The binder covers a patch of ThiS, a small sulfur-carrier protein of thiamine biosynthesis, here from Eubacteriales. The patch has hydrophobic side chains on neighbouring strands, with a loop and a helix bringing charged residues to its edge. The binder is a nanobody, and both chains are numbered sequentially rather than by an antibody scheme. All structures here are modelled, so every effect on binding is a prediction, not a measurement.

Target: MRVIVNGREEILAEGLPLRDFIHSKGLVPEAYVFMLNDRVLARDELDRIFLKENDRLEILRFVGGG

Starting binder: QVQLVESGGGLVQAGGSLRLSCAASGRTGRILATGWFRQAPGKEREFVAAINLVDGSTYYADSVKGRFTISRDNAKNTVYLQMNSLKPEDTAVYYCAAQTVKHLGKPTVETADYWGQGTQVTVSS

In silico complex, binder last:
Amino acid sequence: MRVIVNGREEILAEGLPLRDFIHSKGLVPEAYVFMLNDRVLARDELDRIFLKENDRLEILRFVGGG
Amino acid sequence: QVQLVESGGGLVQAGGSLRLSCAASGRTGRILATGWFRQAPGKEREFVAAINLVDGSTYYADSVKGRFTISRDNAKNTVYLQMNSLKPEDTAVYYCAAQTVKHLGKPTVETADYWGQGTQVTVSS
Repeated sequence: MRVIVNGREEILAEGLPLRDFIHSKGLVPEAYVFMLNDRVLARDELDRIFLKENDRLEILRFVGGG
Repeated sequence: QVQLVESGGGLVQAGGSLRLSCAASGRTGRILATGWFRQAPGKEREFVAAINLVDGSTYYADSVKGRFTISRDNAKNTVYLQMNSLKPEDTAVYYCAAQTVKHLGKPTVETADYWGQGTQVTVSS
């Protein structure tokens, strides 16, 4: 299935859990904010998210004043 | 657009309690944190409390720690400020504010993207 990650297309396994995607990228979830289709995801809902065809995922780093 | 509506302000005697509500409506999906600021007559607007909607972390000004508790109801898009042991120096207009993903740090007056109209809290001695 096709998903847009930070504006770039990725081809992923059908029904891929978001947690599995995050793990596959070597990301520590606590260091990031995840938005799915323009909605910020709470930390505790990451376990319930399954990526779908044409989902837009944005992965934001904490880069404020530092 | 995001609209923030405060409620729950009023007149209370010192030592009393009030609970403020901040209801968010509109395009709320990009809100990262919601918080409370207050402004007493002749003073600058100051931070009171905030909650990060991603991880539930809470932040308090030193002057209110142990007396005020911020909480949220995600189903209602509402954030609450429970104010206990109120003092005359807590008298102010209390403003709800929302910080979006435009600012990924701790909430400040400068990082708030949306503001409510304010609710008056008056604590009599």

At the start, the binder's CDR1 loop meets the target's Val33, Met35, Asp38 and Val40, CDR2 meets Val33 and Arg43, and CDR3 meets Met35, Leu60 and Phe62. Each design is made from, and compared with, the best one so far, called the template.

How does predicted affinity respond to isoleucine in place of the binder's Arg30 together with threonine in place of its Leu104?

Prediction: It falls sharply. In the template, Arg30 of CDR1 lies against the target's Met35 and forms a salt bridge with Asp38, while Leu104 of CDR3 rests on the target's Phe62. The design has no reliable modelled position on the target. A charge pair and a hydrophobic contact are removed together, so neither change can be singled out.

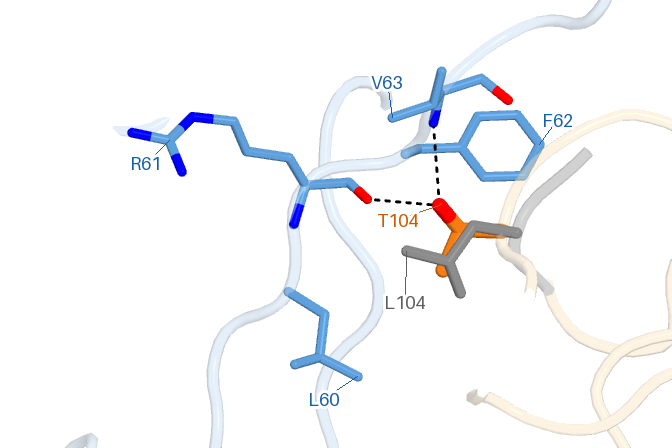
Threonine in place of Leu104 near the target's Leu60, Arg61, Phe62 and Val63, with the old side chain gray, the new one orange and target residues blue. These views use one predicted model apiece and draw its polar contacts as dashes; the text follows the consensus of the predictions, so the two can differ.

Is binding preserved with leucine in place of the binder's Asn52?

Prediction: Preserved and improved. Asn52, in CDR2, has no lasting target contact, and leucine only grazes the target's Phe62. Around it, however, the binder's Leu32 gains contact with Phe62, Leu53 with Val40 and Asp55 with Arg43. A nonpolar residue here may help the loops settle on the hydrophobic patch. This design becomes the template.

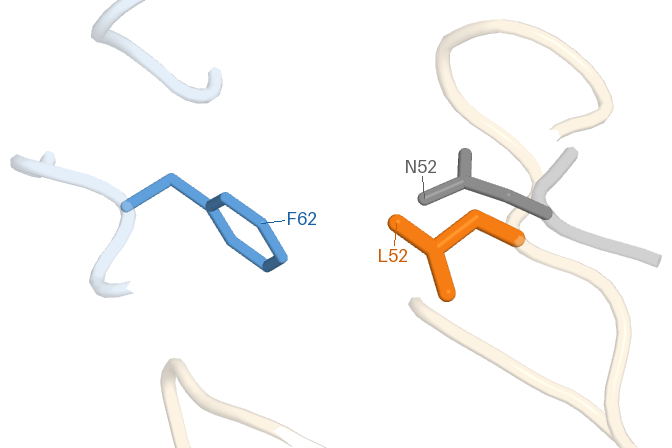
Leucine in place of Asn52, with the target's Phe62.

With asparagine in place of Val54 and isoleucine in place of Tyr59, both in CDR2, does the binder become less sticky?

Prediction: No, it is about equally sticky. Asparagine keeps valine's backbone hydrogen bond to the target's Arg43 but gives up its contact with Val33. Neither residue at binder position 59 touches the target steadily. Elsewhere, the binder's Leu104 gains contact with Phe62 while several contacts fade, with little net effect. The template stays.

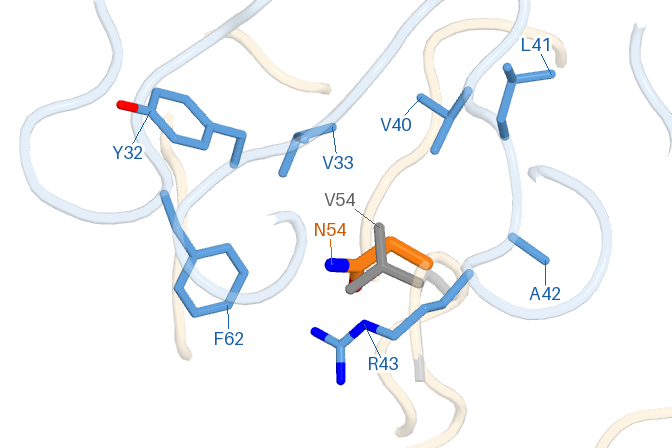
Asparagine in place of Val54, with the target's Val33, Arg43, Phe62 and nearby residues.

Does the binder gain or lose affinity with glutamate in place of its Asp55?

Prediction: It loses affinity. Aspartate both nestles against the target's Arg43 and forms a salt bridge with it. Glutamate keeps only the bridge, and the binder's Leu53 leaves the target's Val40. The charge is the same, so the longer side chain probably fits less well.

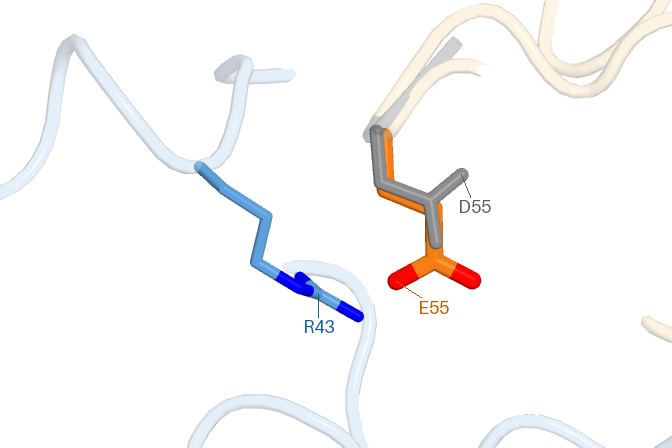
Glutamate in place of Asp55, with the target's Arg43.

Does tryptophan in place of the binder's Val54, with glutamine in place of its Asp55, favour binding or disfavour it?

Prediction: The pair disfavours it. Tryptophan keeps valine's contacts with the target's Val33 and Arg43 and also reaches Phe62. Neutral glutamine loses the salt bridge to Arg43 and merely brushes the target's Glu30. The lost charge or the added bulk could be responsible.

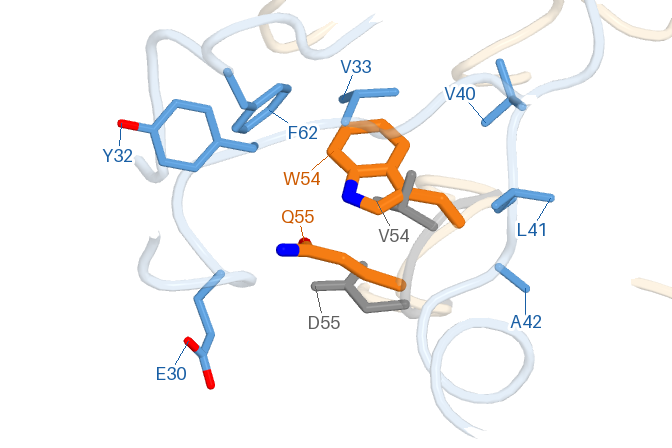
Tryptophan in place of Val54 and glutamine in place of Asp55, with target residues including Glu30, Val33 and Phe62.

What happens to predicted affinity with alanine in place of the binder's Leu104?

Prediction: It falls. In the current template, Leu104 leans on the target's Leu60 and makes a backbone hydrogen bond with Val63. Alanine keeps neither, only skimming Arg61, Phe62 and Val63. Its methyl group seems too short to hold CDR3 against the strand.

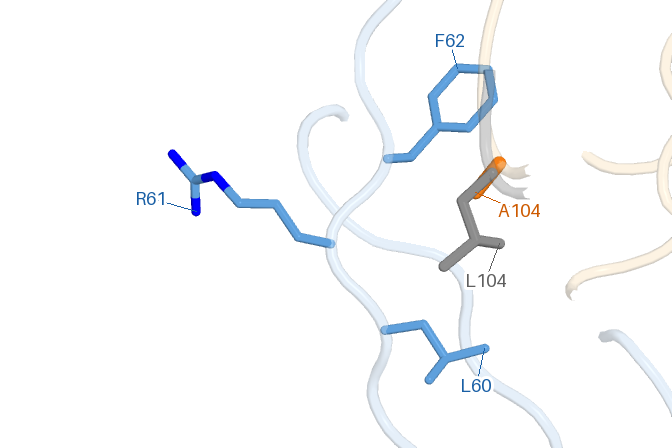
Alanine in place of Leu104, with the target's Leu60, Arg61 and Phe62.

Does binding survive glutamate in place of the binder's Arg30?

Prediction: It is greatly reduced. Arginine's salt bridge with the target's Asp38 and its contact with Met35 give way to faint touches on Asp38 and Val40. The binder's Leu32 shifts from Phe62 to Val40, and its Leu104 loses the hydrogen bond to Val63. Two negative charges side by side probably repel and unsettle the wider interface.

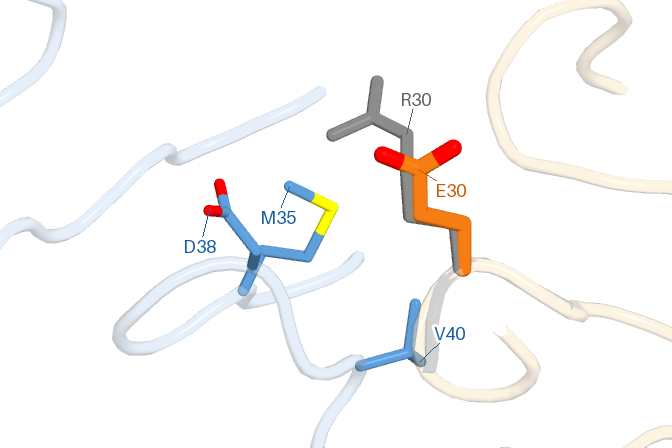
Glutamate in place of Arg30, with the target's Met35, Asp38 and Val40.

Is the binder less sticky with isoleucine in place of its Leu52 and phenylalanine in place of its Gly105?

Prediction: Yes, far less sticky. In the template both residues lightly touch the target's Phe62, and Gly105, in CDR3, also grazes Val63. The design finds no dependable placement. A ring may not fit where glycine sits, or isoleucine's branching may disturb CDR2, but the two cannot be separated.

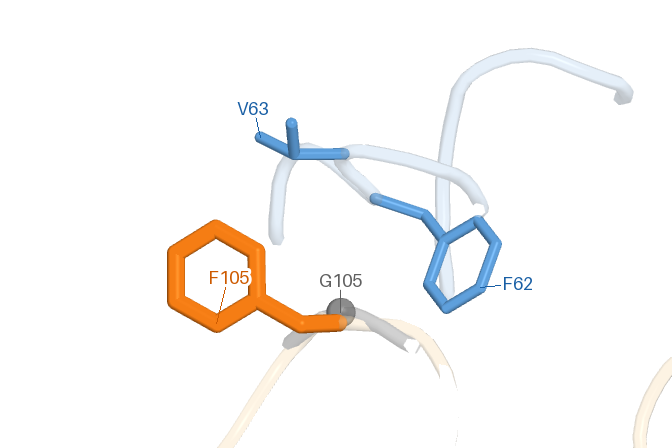
Phenylalanine in place of Gly105, with the target's Phe62 and Val63.

Is affinity gained or lost with phenylalanine in place of the binder's Tyr59?

Prediction: Neither; it is about unchanged. Neither ring contacts the target steadily, so the tyrosine hydroxyl appears to matter little here. The binder's Asp55 sits less snugly on the target's Arg43, at no evident cost. The template keeps tyrosine.

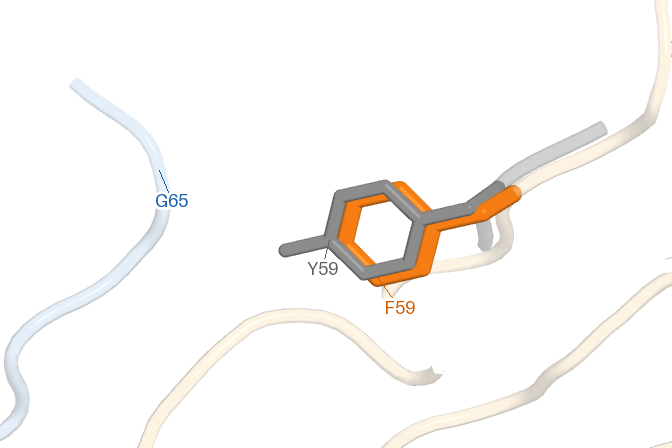
Phenylalanine in place of Tyr59, with the target's Gly65.

Does arginine in place of the binder's Lys106 help binding or hinder it?

Prediction: Neither, it seems. Lysine, in CDR3, lies along Gly65 and Gly66 at the end of the target's tail and hydrogen-bonds to the Gly66 backbone. Arginine makes no lasting contact, and a few contacts elsewhere lapse too. These losses do not explain the level outcome. Lysine stays.

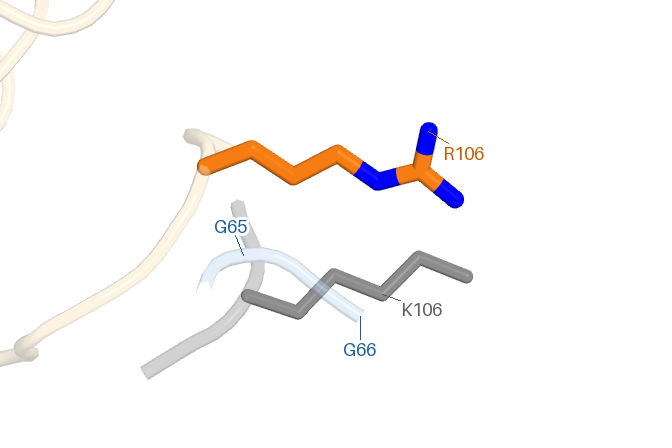
Arginine in place of Lys106, with the target's Gly65 and Gly66.

How does predicted affinity move with aspartate in place of the binder's Leu104?

Prediction: It drops steeply. Leucine rests on the target's Leu60 and bonds to the Val63 backbone, whereas the aspartate design has no trustworthy bound arrangement. Burying a charge against a hydrophobic side chain is costly, which may be why this goes further than the loss with alanine.

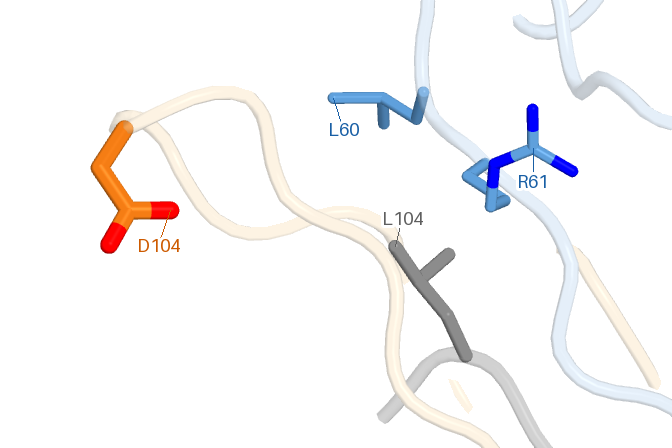
Aspartate in place of Leu104, laid onto the template's pose, with the target's Leu60 and Arg61.

Is binding maintained with glycine in place of the binder's Arg30?

Prediction: No, it is reduced. With no side chain, the position loses the target's Met35 and the salt bridge to Asp38, and only skims Asp38 and Val40. The loss is smaller than with glutamate, which suggests that removing the attraction hurts and adding repulsion hurts more.

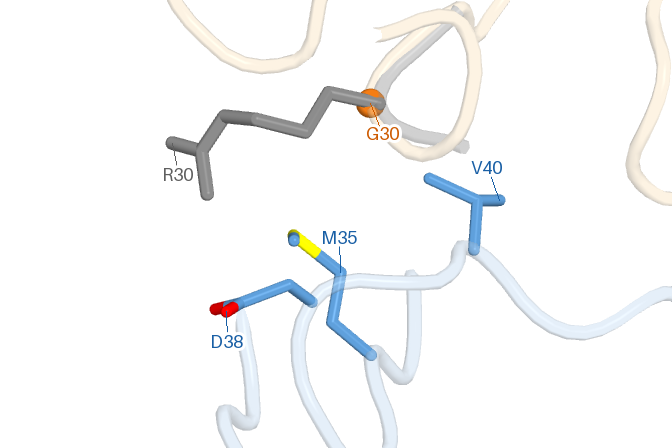
Glycine in place of Arg30, with the target's Met35, Asp38 and Val40.

With threonine in place of its Asp55 and isoleucine in place of its Leu104, does the binder lose stickiness?

Prediction: Yes, a great deal. The template's Asp55 pairs with the target's Arg43 and its Leu104 meets Leu60, but this design cannot be placed with confidence. Threonine cannot form a salt bridge, and isoleucine branches closer to the backbone than leucine. Either or both may matter.

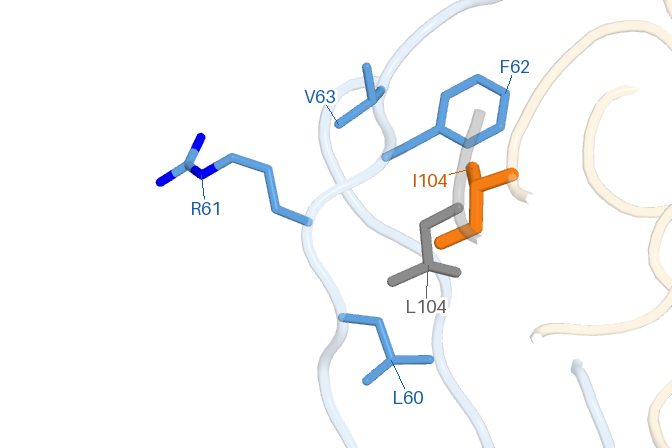
Isoleucine in place of Leu104, with the target's Leu60, Arg61, Phe62 and Val63.

Does phenylalanine in place of the binder's Leu53 bring a gain or a loss of affinity?

Prediction: A gain. Leucine, in CDR2, touches the target's Val40, while the ring spans both Val40 and Ala42. Broader cover of this nonpolar loop surface apparently outweighs the packing lost by the binder's Val54 on Val33 and Asp55 on Arg43. This design becomes the template.

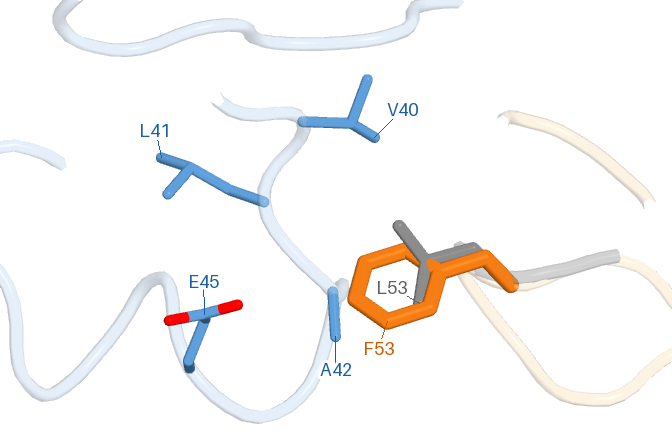
Phenylalanine in place of Leu53, with the target's Val40, Leu41, Ala42 and Glu45.

Does glutamine in place of the binder's Ala33, with leucine in place of its Pro107, favour binding or disfavour it?

Prediction: The pair favours it. Neither original residue has a steady target contact. Glutamine, in CDR1, lies against the target's Phe62 and Gly64 and hydrogen-bonds to the Gly65 backbone. Leucine, in CDR3, makes a backbone hydrogen bond with Gly65, perhaps using the amide hydrogen that proline lacks. A glycine tail offers mostly backbone, so such bonds suit it, though the credit cannot be divided. Both changes enter the template.

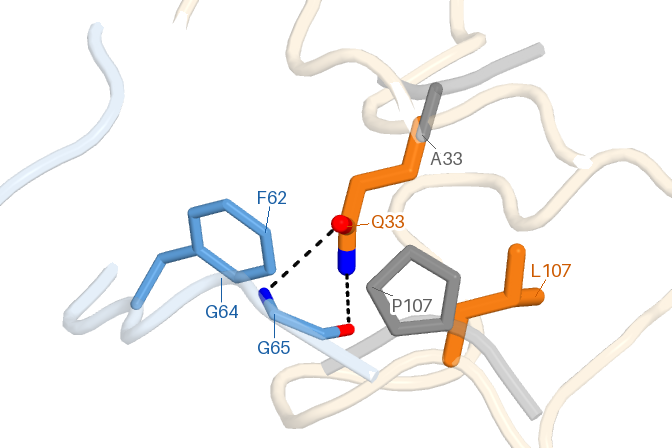
Glutamine in place of Ala33 and leucine in place of Pro107, with the target's Phe62, Gly64 and Gly65.

What does tryptophan in place of the binder's Gly29 do to predicted affinity?

Prediction: It holds about steady. The backbone hydrogen bond from this CDR1 position to the target's Val40 survives, and the ring adds contact with Arg39. Leaning on a flexible, charged side chain may be worth little. Glycine stays.

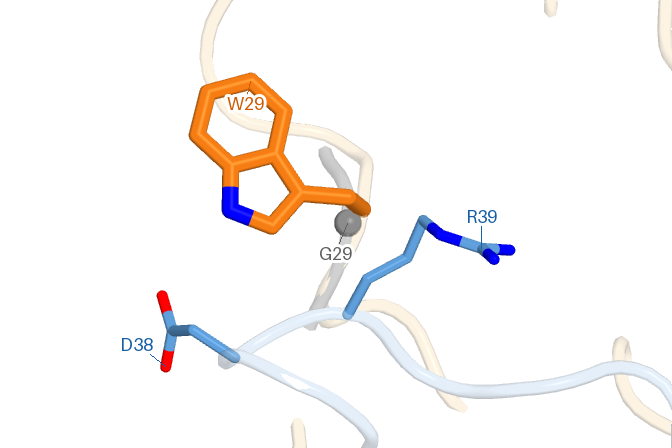
Tryptophan in place of Gly29, with the target's Asp38 and Arg39.

Is binding preserved with isoleucine in place of the binder's Val54?

Prediction: Preserved and improved. Isoleucine keeps valine's backbone hydrogen bond to the target's Arg43 and extends to Phe62. The binder's Gln33 and Tyr59 gain contacts with Gly66, while its Asp55 and Lys106 lose some packing. The extra carbon probably fills space beside Phe62, although tryptophan also reaches that ring in a design that fares worse. The change is kept.

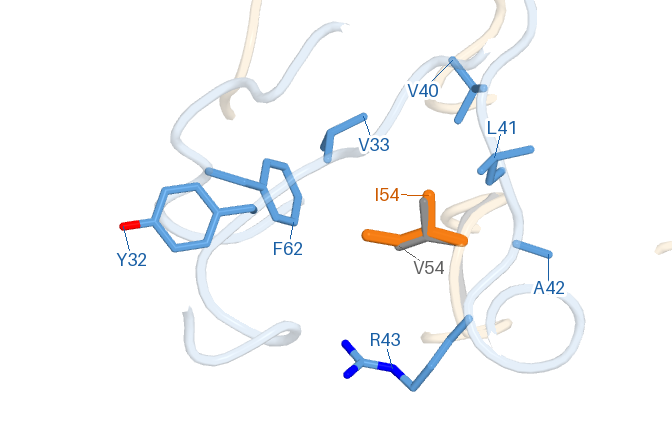
Isoleucine in place of Val54, with the target's Val33, Arg43, Phe62 and nearby residues.

This last design is the best overall. It carries Gln33, Leu52, Phe53, Ile54 and Leu107, has a confidently modelled interface, and is predicted to bind far better than the starting binder.

Final binder: QVQLVESGGGLVQAGGSLRLSCAASGRTGRILQTGWFRQAPGKEREFVAAILFIDGSTYYADSVKGRFTISRDNAKNTVYLQMNSLKPEDTAVYYCAAQTVKHLGKLTVETADYWGQGTQVTVSS

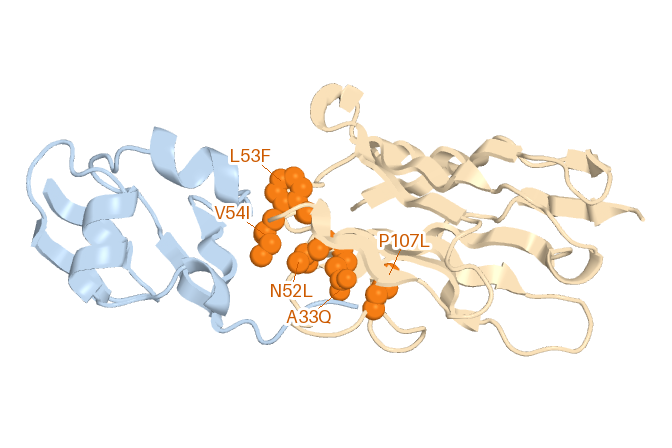
The whole final complex, with the target pale blue, the binder pale orange and side chains that differ from the start as orange spheres.

What does this target want from a binder?

The predictions favour nonpolar cover for its hydrophobic patch: the binder's Leu32, Leu52 and Ile54 around the target's Phe62, Phe53 over Val40 and Ala42, and Val101 and Leu104 on Leu60. At the edge they favour arginine at binder position 30, facing the target's Asp38. Aspartate at binder position 55 outdoes every replacement tried, although its contact with Arg43 is not steady in the final model.

Backbone hydrogen bonds join binder positions 29 and 54 to the target's Val40 and Arg43 and tolerate different side chains. The glycine tail appears to suit hydrogen-bond donors, with the binder's Gln33 and Leu107 favoured as a pair. The predictions argue against an acidic or missing side chain at binder position 30, against a small or charged one at 104, and against assuming that an added contact means tighter binding.